User: Target, a Ner winged helix-turn-helix DNA-binding domain-containing protein from Rhodobacterales: MLDQNRHKEIKRRLRECGTSITQIARDIGKDQSTVTIVSQGHRKSDPIQRAIAERLGTTAEALFPERYKEENG

Starting antibody Fv: VH: QVQLVQSGSEVKKPGASVKVSCKASGYTFTDSIISWVRQAPGQGLEWMGWIFIYNGNTKYGNNLQGRVTVTTDTSTATAYMEVRSLTSDDTAVYYCARSGSKYTAVSMAVWGQGTLVTVSS VL: DVVMTQSPLSLPVTLGQPASISCRSSQSLSFLGRDNYLNWFQQRPGQSPRRLIYKASNRSSGVPDRFSGSGSGTTFTLKISRVEAEDVGIYYCMQDFHLSLTFGQGTKVEIK

In silico complex, binder last:
């Protein structure tokens, strides 16, 4: 599920924090393109989503809510 | 059904440690996130920390870092919270709560019954 | 840490009348103005907290429809449309948008 507005804002906020998708990819041992496609919405990955959210000071659930379903449905 | 059952009340002296257990049932323990929350008598709720069980990642409340350790035993589906170097300010009811999972994002929908820890000389 | 501020801290209510509790956060609880990660809990005397509302406006399973939540950004409200005797207790807001979870101070609801 593509979300270019979210991806753009993620990149902007990472820059404000002094980091980037490229740096996150290095930190967690993934290709930059892999982290990018998760941020864009082409792919789901709990570890990558949590790594992005952690750098932004939030939760993966709040940043990528469509990738986490509610309990007790 | 999801259920969290905590260990019984404890009385401790200042300087001692306490370890509270929280046994989970009705869901996949290893996919979950457990939070610990305490409540001093007549006071509000204070989040102590969480553990993301399948990878062991933890985060603690700012005022508690260094004295609190959360751990798990996956063979018994039990989370533990330990507070070291107890003072009378640590007297509280301690709760565990399920804060979500790898697959779910609903914070603290299920709470344990609470464990009273009393610290007195 | 994100500071959560409740108002009022004490709320005497009349049975059958509406009641309202306010919660303000020191930082936004939303990304891009989307979902708002604000929860409401009820703690009846002698009991564990019970979640009433999640994501600002969603009632948890089994919560009566007289409870409703609203708000966005930094300002949120819990409403009880017609107070019942069983609604006595302490109500807390809590944010789960920022990594360190924080609660408001609590609002004690009691019957006049």
């Amino acid at each position: 599920m593509l979300d270019q507005n979210r991806h753009k804002e993620i990149k902007r906020r990472l820059r404000e924090c002094g980091t980037s998708i490229t740096q996150i990819a290095r930190d967690i041992g993934k290709d930059q393109s892999t982290v990018t496609i998760v941020s864009q919405g082409h792919r789901k990955s709990d570890p990558i989503q949590r790594a992005i959210a952690e750098r932004l000071g939030t939760t993966a659930e709040a940043l990528f809510p469509e990738r986490y379903k509610e309990e007790n449905g | 059904q999801v259920q969290l059952v905590q260990s019984g009340s404890e009385v401790k002296k200042p300087g001692a440690s306490v370890k509270v257990s929280c046994k989970a049932s009705g869901y996949t323990f290893t996919d979950s996130i457990i939070s610990w929350v305490r409540q001093a008598p007549g006071q509000g709720l204070e989040w102590m920390g969480w553990i993301f069980i399948y990878n062991g990642n933890t985060k603690y409340g700012n005022n508690l870092q260094g004295r609190v350790t959360v751990t798990t035993d996956t063979s018994t589906a039990t989370a533990y919270m330990e507070v070291r170097s107890l003072t009378s300010d640590d007297t509280a009811v301690y709760y565990c709560a399920r804060s979500g999972s790898k697959y779910t994002a609903v914070s603290m929908a299920v709470w344990g019954q609470g464990t009273l820890v009393t610290v007195s000389s | 840490d994100v500071v959560m501020t409740q108002s009022p801290l004490s709320l005497p209510v009349t049975l059958g009348q509406p009641a309202s509790i306010s919660c303000r956060s020191s930082q936004s609880l939303s990304f891009l103005g989307r979902d708002n990660y604000l929860n409401w809990f009820q703690q009846r005397p002698g009991q564990s907290p019970r979640r009433l509302i999640y994501k600002a406006s969603n009632r948890s399973s089994g919560v009566p429809d007289r409870f409703s939540g609203s708000g966005s950004g930094t300002t949120f409200t819990l409403k009880i449309s017609r107070v019942e005797a069983e609604d006595v207790g302490i109500y807390y807001c809590m944010q789960d948008f920022h990594l360190s979870l924080t609660f408001g101070q609590g609002t004690k609801v009691e019957i006049k």

Where is the site?

Model: It spans the R6–R13 helix, the D46–E54 helix, G57–P65 and the acidic tail around E71. Binder residues carry H: or L: for heavy or light chain, target residues have no prefix, and numbering is sequential along each chain. All structures and binding effects here are predictions, however plausible, and none is measured.

User: Is L:F97V expected to enhance or reduce affinity?

Model: It is expected to reduce it. L:F97, in CDR-L3, rests against T58 and A62 and makes a backbone hydrogen bond with T58. Valine, probably too short for that space, leaves no reliable binding mode.

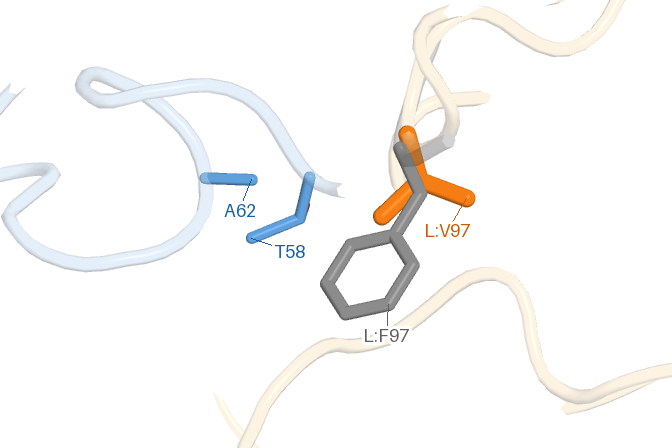
L:F97V near T58 and A62, with the old side chain gray, the new one orange and target residues blue. In every panel, a dashed line is a polar contact in that particular model; some don't hold up in repeat predictions, and the text doesn't count them.

User: Is L:L32Q/L:H98N neutral for binding?

Model: No, it is predicted to be very detrimental. L:L32 in CDR-L1 lies against R6 and E9, while L:H98 only grazes G57 and T58. The variant cannot be placed reliably, and either substitution could be responsible.

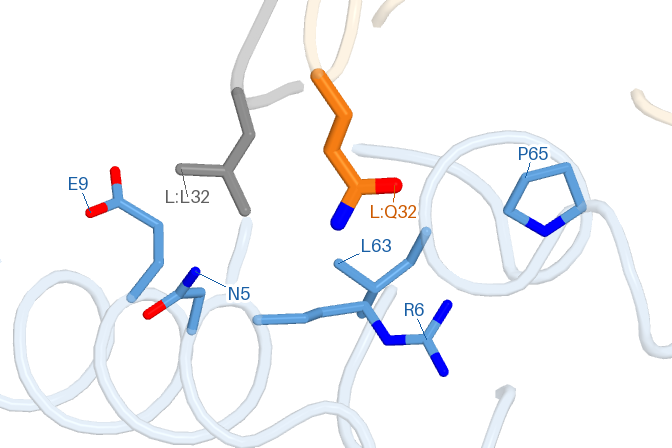
L:L32Q near R6 and E9.

User: How does L:Y37W alter recognition?

Model: Predicted recognition improves. In CDR-L1, tyrosine contacts A62, whereas tryptophan covers E61 too, plausibly burying more of that helix under its broader ring. This becomes the best design so far, the base for further steps.

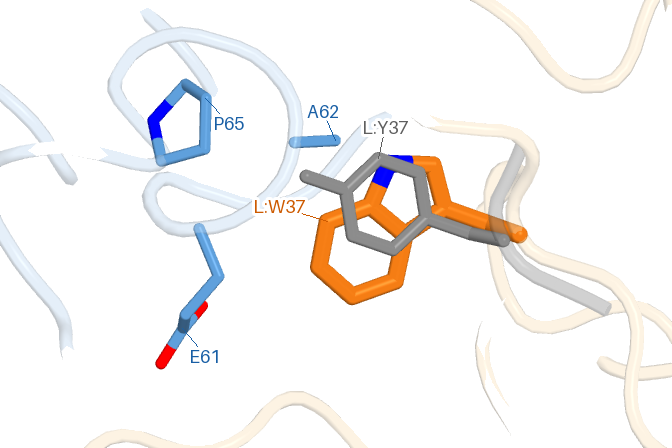
L:Y37W beside E61 and A62.

User: Would you keep L:L32R/L:W37K/L:H98Y or drop it?

Model: Drop it; predicted binding suffers badly, with no dependable pose. Positive charges replace both the leucine against N5, R6 and E9 and the tryptophan over E61 and A62. Lost nonpolar packing could explain it, though the three effects cannot be separated.

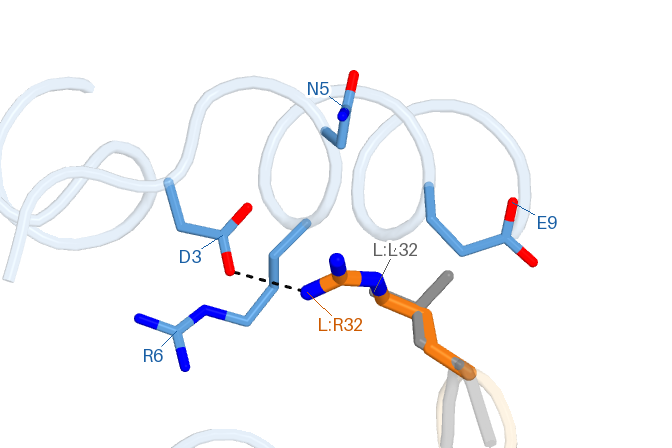
L:L32R near N5, R6 and E9.

User: Estimate the effect of H:F52I/L:R34Y/L:D35L.

Model: It is predicted to impair binding. Position H:52 in CDR-H2 loses most of its contact with R50, and L:34 loses its salt bridge to D3. New contacts, including L:L35 against P65, apparently do not compensate.

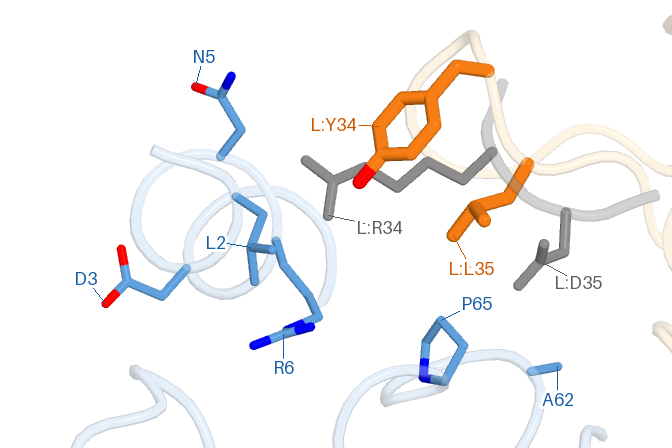
L:R34Y/L:D35L near D3, R6 and P65.

User: Should L:F31Y/L:Y54F raise or lower predicted affinity?

Model: It is expected to lower it sharply, and the pose becomes uncertain. L:F31 in CDR-L1 nestles among R6, E9, R13 and L63, where an added hydroxyl may fit poorly. Framework residue L:Y54 only brushes E70, but its substitution could contribute.

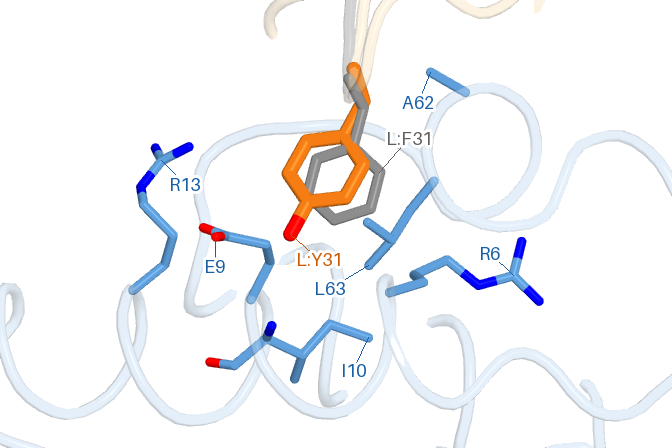
L:F31Y among R6, E9, R13 and L63.

User: Is H:T104D/L:F97I a neutral change?

Model: No, it is predicted to be highly detrimental, leaving no credible pose. H:T104 in CDR-H3 lies against E70, which could repel aspartate, and isoleucine may be a poor substitute for the flat ring on A62.

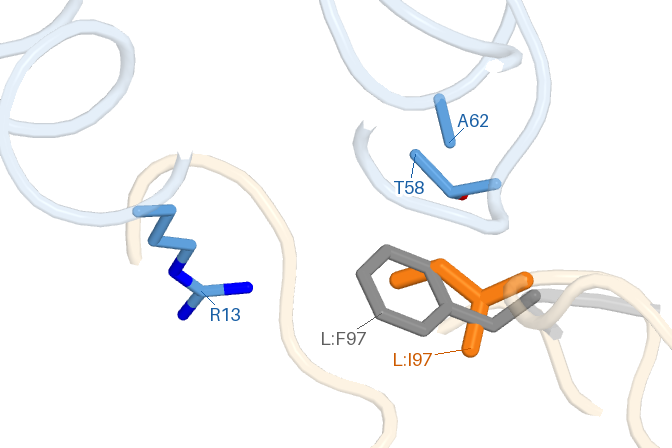
L:F97I, laid onto the earlier design's pose, near T58 and A62.

User: What does H:T104Y/L:F97Q do to recognition?

Model: Predicted recognition worsens greatly, again without a trustworthy pose. Tyrosine adds bulk beside E70, and polar glutamine replaces the ring on A62. Losing L:F97 is the common thread, but H:104 may matter too.

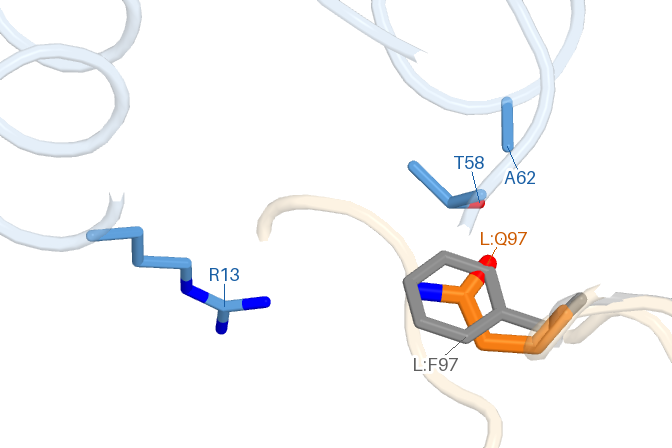
L:F97Q, laid onto the earlier design's pose, near T58 and A62.

User: Keep or drop L:W37L?

Model: Drop it; modelled binding falls steeply and no convincing arrangement emerges. Leucine is hydrophobic too, so covering E61 and A62 seems to take a broad aromatic face.

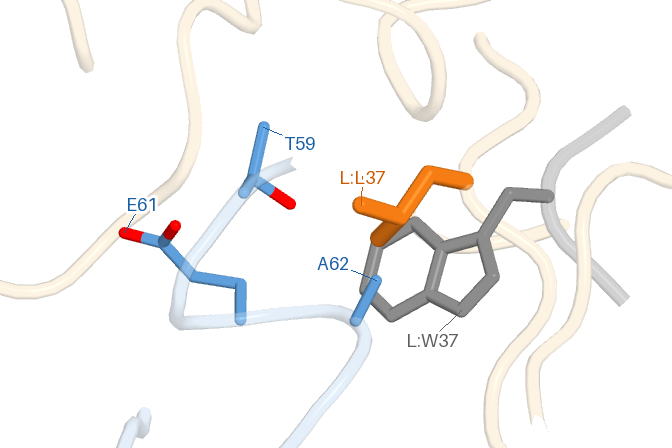
L:W37L beside E61 and A62.

User: Is H:D31K/H:F52R expected to improve, impair or maintain binding?

Model: It is predicted to improve binding, and is carried forward. H:31 makes no lasting contact either way, and H:R52 lies against R50 as phenylalanine did, despite their like charges. L:H98 gains a hydrogen bond to G57's backbone, while L:L99 lets go of G57 and T58. These contacts do not clearly explain the gain.

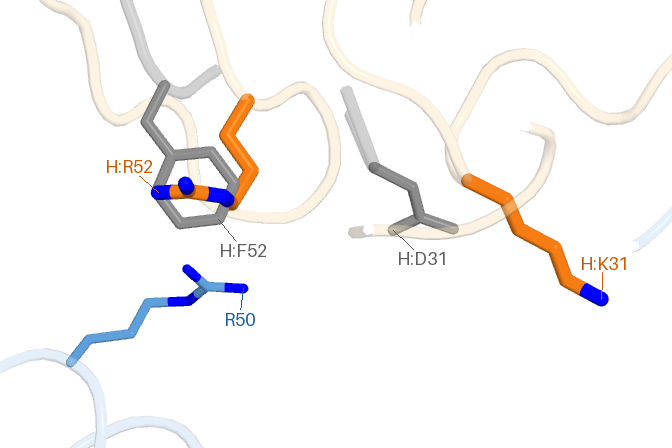
H:D31K/H:F52R, with the target's R50.

User: Is L:F31L expected to enhance or reduce affinity?

Model: It is expected to reduce it. Leucine keeps R6 and R13 but loses E9 and L63, suggesting that the ring fills this pocket better. Added packing by L:L99 on T58 and T59 does not make up for it.

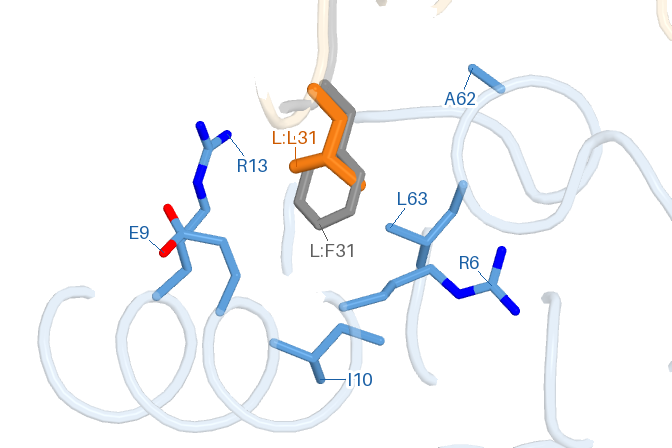
L:F31L among R6, E9, R13 and L63.

User: Is L:D35G/L:H98T neutral?

Model: No, it is predicted to be beneficial, giving a new best design so far. L:35 loses its faint touch on P65, and L:98 trades its G57 hydrogen bond for light contact with G57–T59. H:T104 gains a hydrogen bond to E61, so the smaller residues may let the loops settle differently.

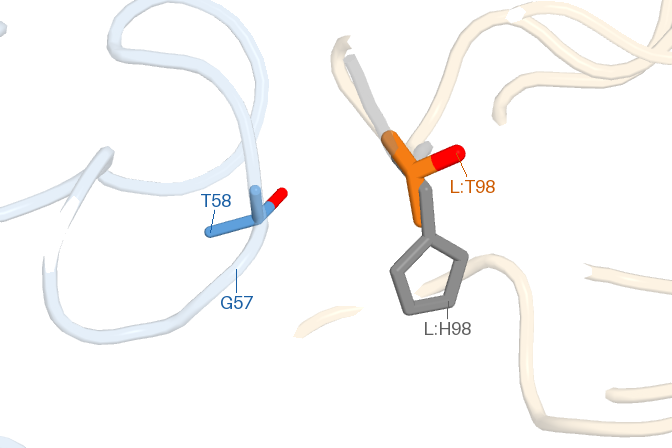
L:H98T beside G57 and T58.

User: How does L:F97D affect recognition?

Model: Predicted recognition becomes far worse, with no reliable pose. Phenylalanine sits on T58 and A62, its backbone bonded to T58 and T59. Aspartate removes the ring and probably puts a charge where nonpolar packing is needed.

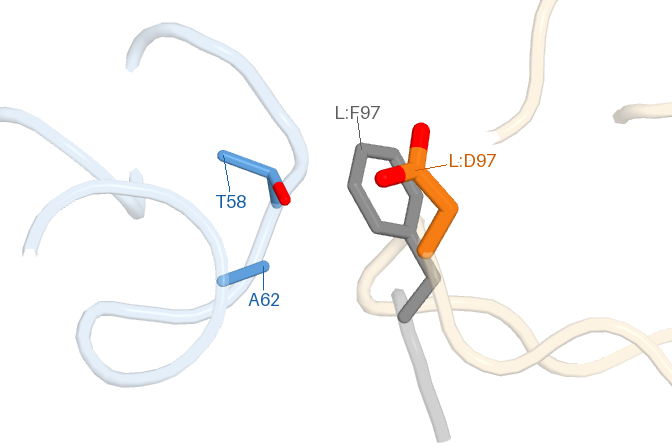
L:F97D near T58 and A62.

User: Would you keep H:A109L/L:L99F?

Model: Drop it; predicted binding suffers. H:L109 reaches E71 and H:K59 forms a salt bridge with E54, but L:99 gives up packing against E54 and merely skims T59. The H:T104 bond to E61 also disappears, and these losses may outweigh the gains.

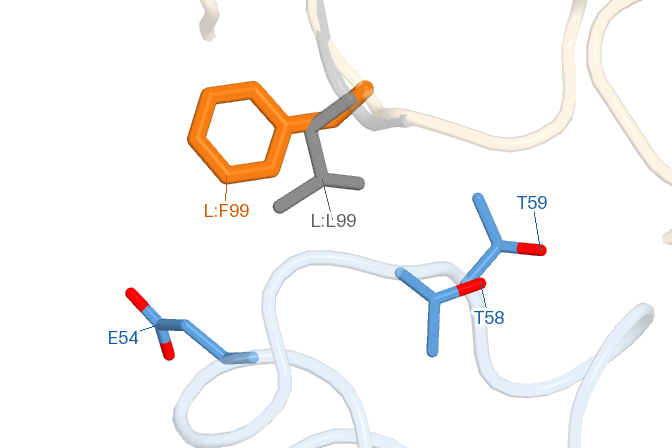
L:L99F near E54, T58 and T59.

User: Estimate the effect of H:R52Q/L:L32Y.

Model: It is expected to impair binding. Glutamine hardly reaches R50, tyrosine keeps E9 but loses R6, and H:T104 again releases E61. Gains at I10 and E70 seem insufficient.

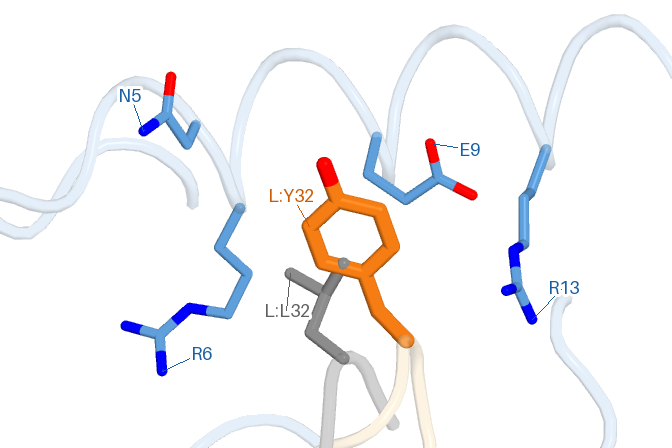
L:L32Y near R6 and E9.

User: Should H:K102D/H:S107G/L:F31L raise or lower predicted affinity?

Model: It is expected to lower it. H:D102 gains contact with K69 and H:107 loses a faint one with E70, while L:L31 holds R13 and L63 but not R6 or E9. L:F31L is unfavorable alone, so it may account for the decline.

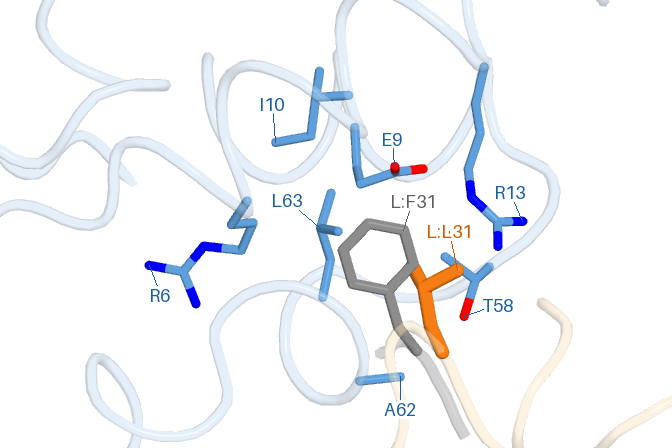
L:F31L among R6, E9, R13 and L63.

User: Is H:I33A/H:G100N/H:K102R neutral?

Model: No, it is predicted to be beneficial and is kept. None of the original residues holds the target steadily. H:A33 still does not, but in CDR-H3, H:N100 hydrogen-bonds to E71 and H:R102 lies along K69 despite their like charges. H:Y103 also packs against E71 and L:R51 forms a salt bridge with it. Better engagement of the tail is a plausible cause, though no substitution is isolated.

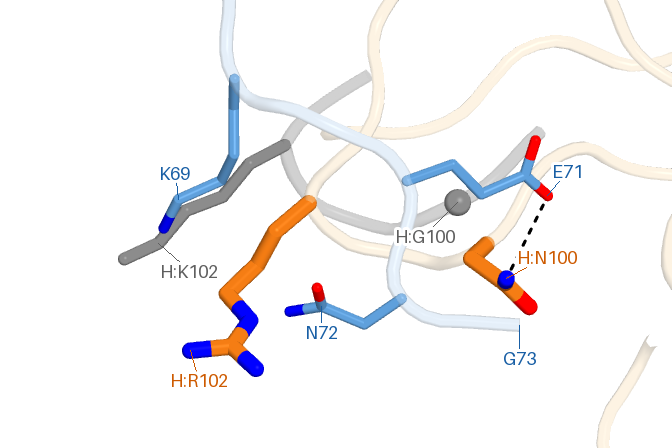
H:G100N/H:K102R near K69 and E71.

User: Which design is best overall?

Model: That one, which carries H:D31K/H:I33A/H:F52R/H:G100N/H:K102R and L:D35G/L:Y37W/L:H98T. It is predicted to bind far better than the start, with a confidently modelled interface.

Final sequence: VH: QVQLVQSGSEVKKPGASVKVSCKASGYTFTKSAISWVRQAPGQGLEWMGWIRIYNGNTKYGNNLQGRVTVTTDTSTATAYMEVRSLTSDDTAVYYCARSNSRYTAVSMAVWGQGTLVTVSS VL: DVVMTQSPLSLPVTLGQPASISCRSSQSLSFLGRGNWLNWFQQRPGQSPRRLIYKASNRSSGVPDRFSGSGSGTTFTLKISRVEAEDVGIYYCMQDFTLSLTFGQGTKVEIK

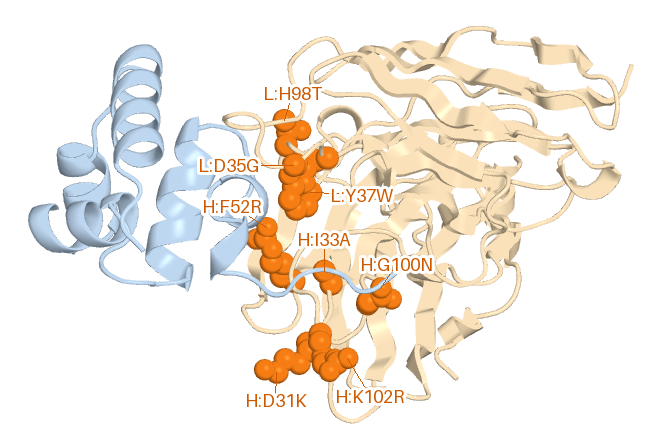
The final complex, with the target pale blue, the binder pale orange and side chains that differ from the start as orange spheres.

User: What does this target want from a binder?

Model: Most clearly, the predictions favor three light-chain aromatics: L:F31 among R6, E9, R13 and L63, L:W37 over E61 and A62, and L:F97 on T58 and A62. They disfavor aliphatic replacements at all three, and aspartate at L:97.

The remaining preferences are less certain because they rest on combined substitutions. The predictions favor leucine at L:32 against R6 and E9 and at L:99 against E54, L:R34 paired with D3, and small residues at L:35 and L:98. They also favor a side chain at H:52 that reaches R50, and hydrogen-bond donors for the glutamates: H:T104 for E61, and H:N100 and L:R51 for E71. Like charges, as with H:R52 and H:R102, appear tolerable at this site, whereas trading away established packing for new contacts elsewhere generally fares poorly.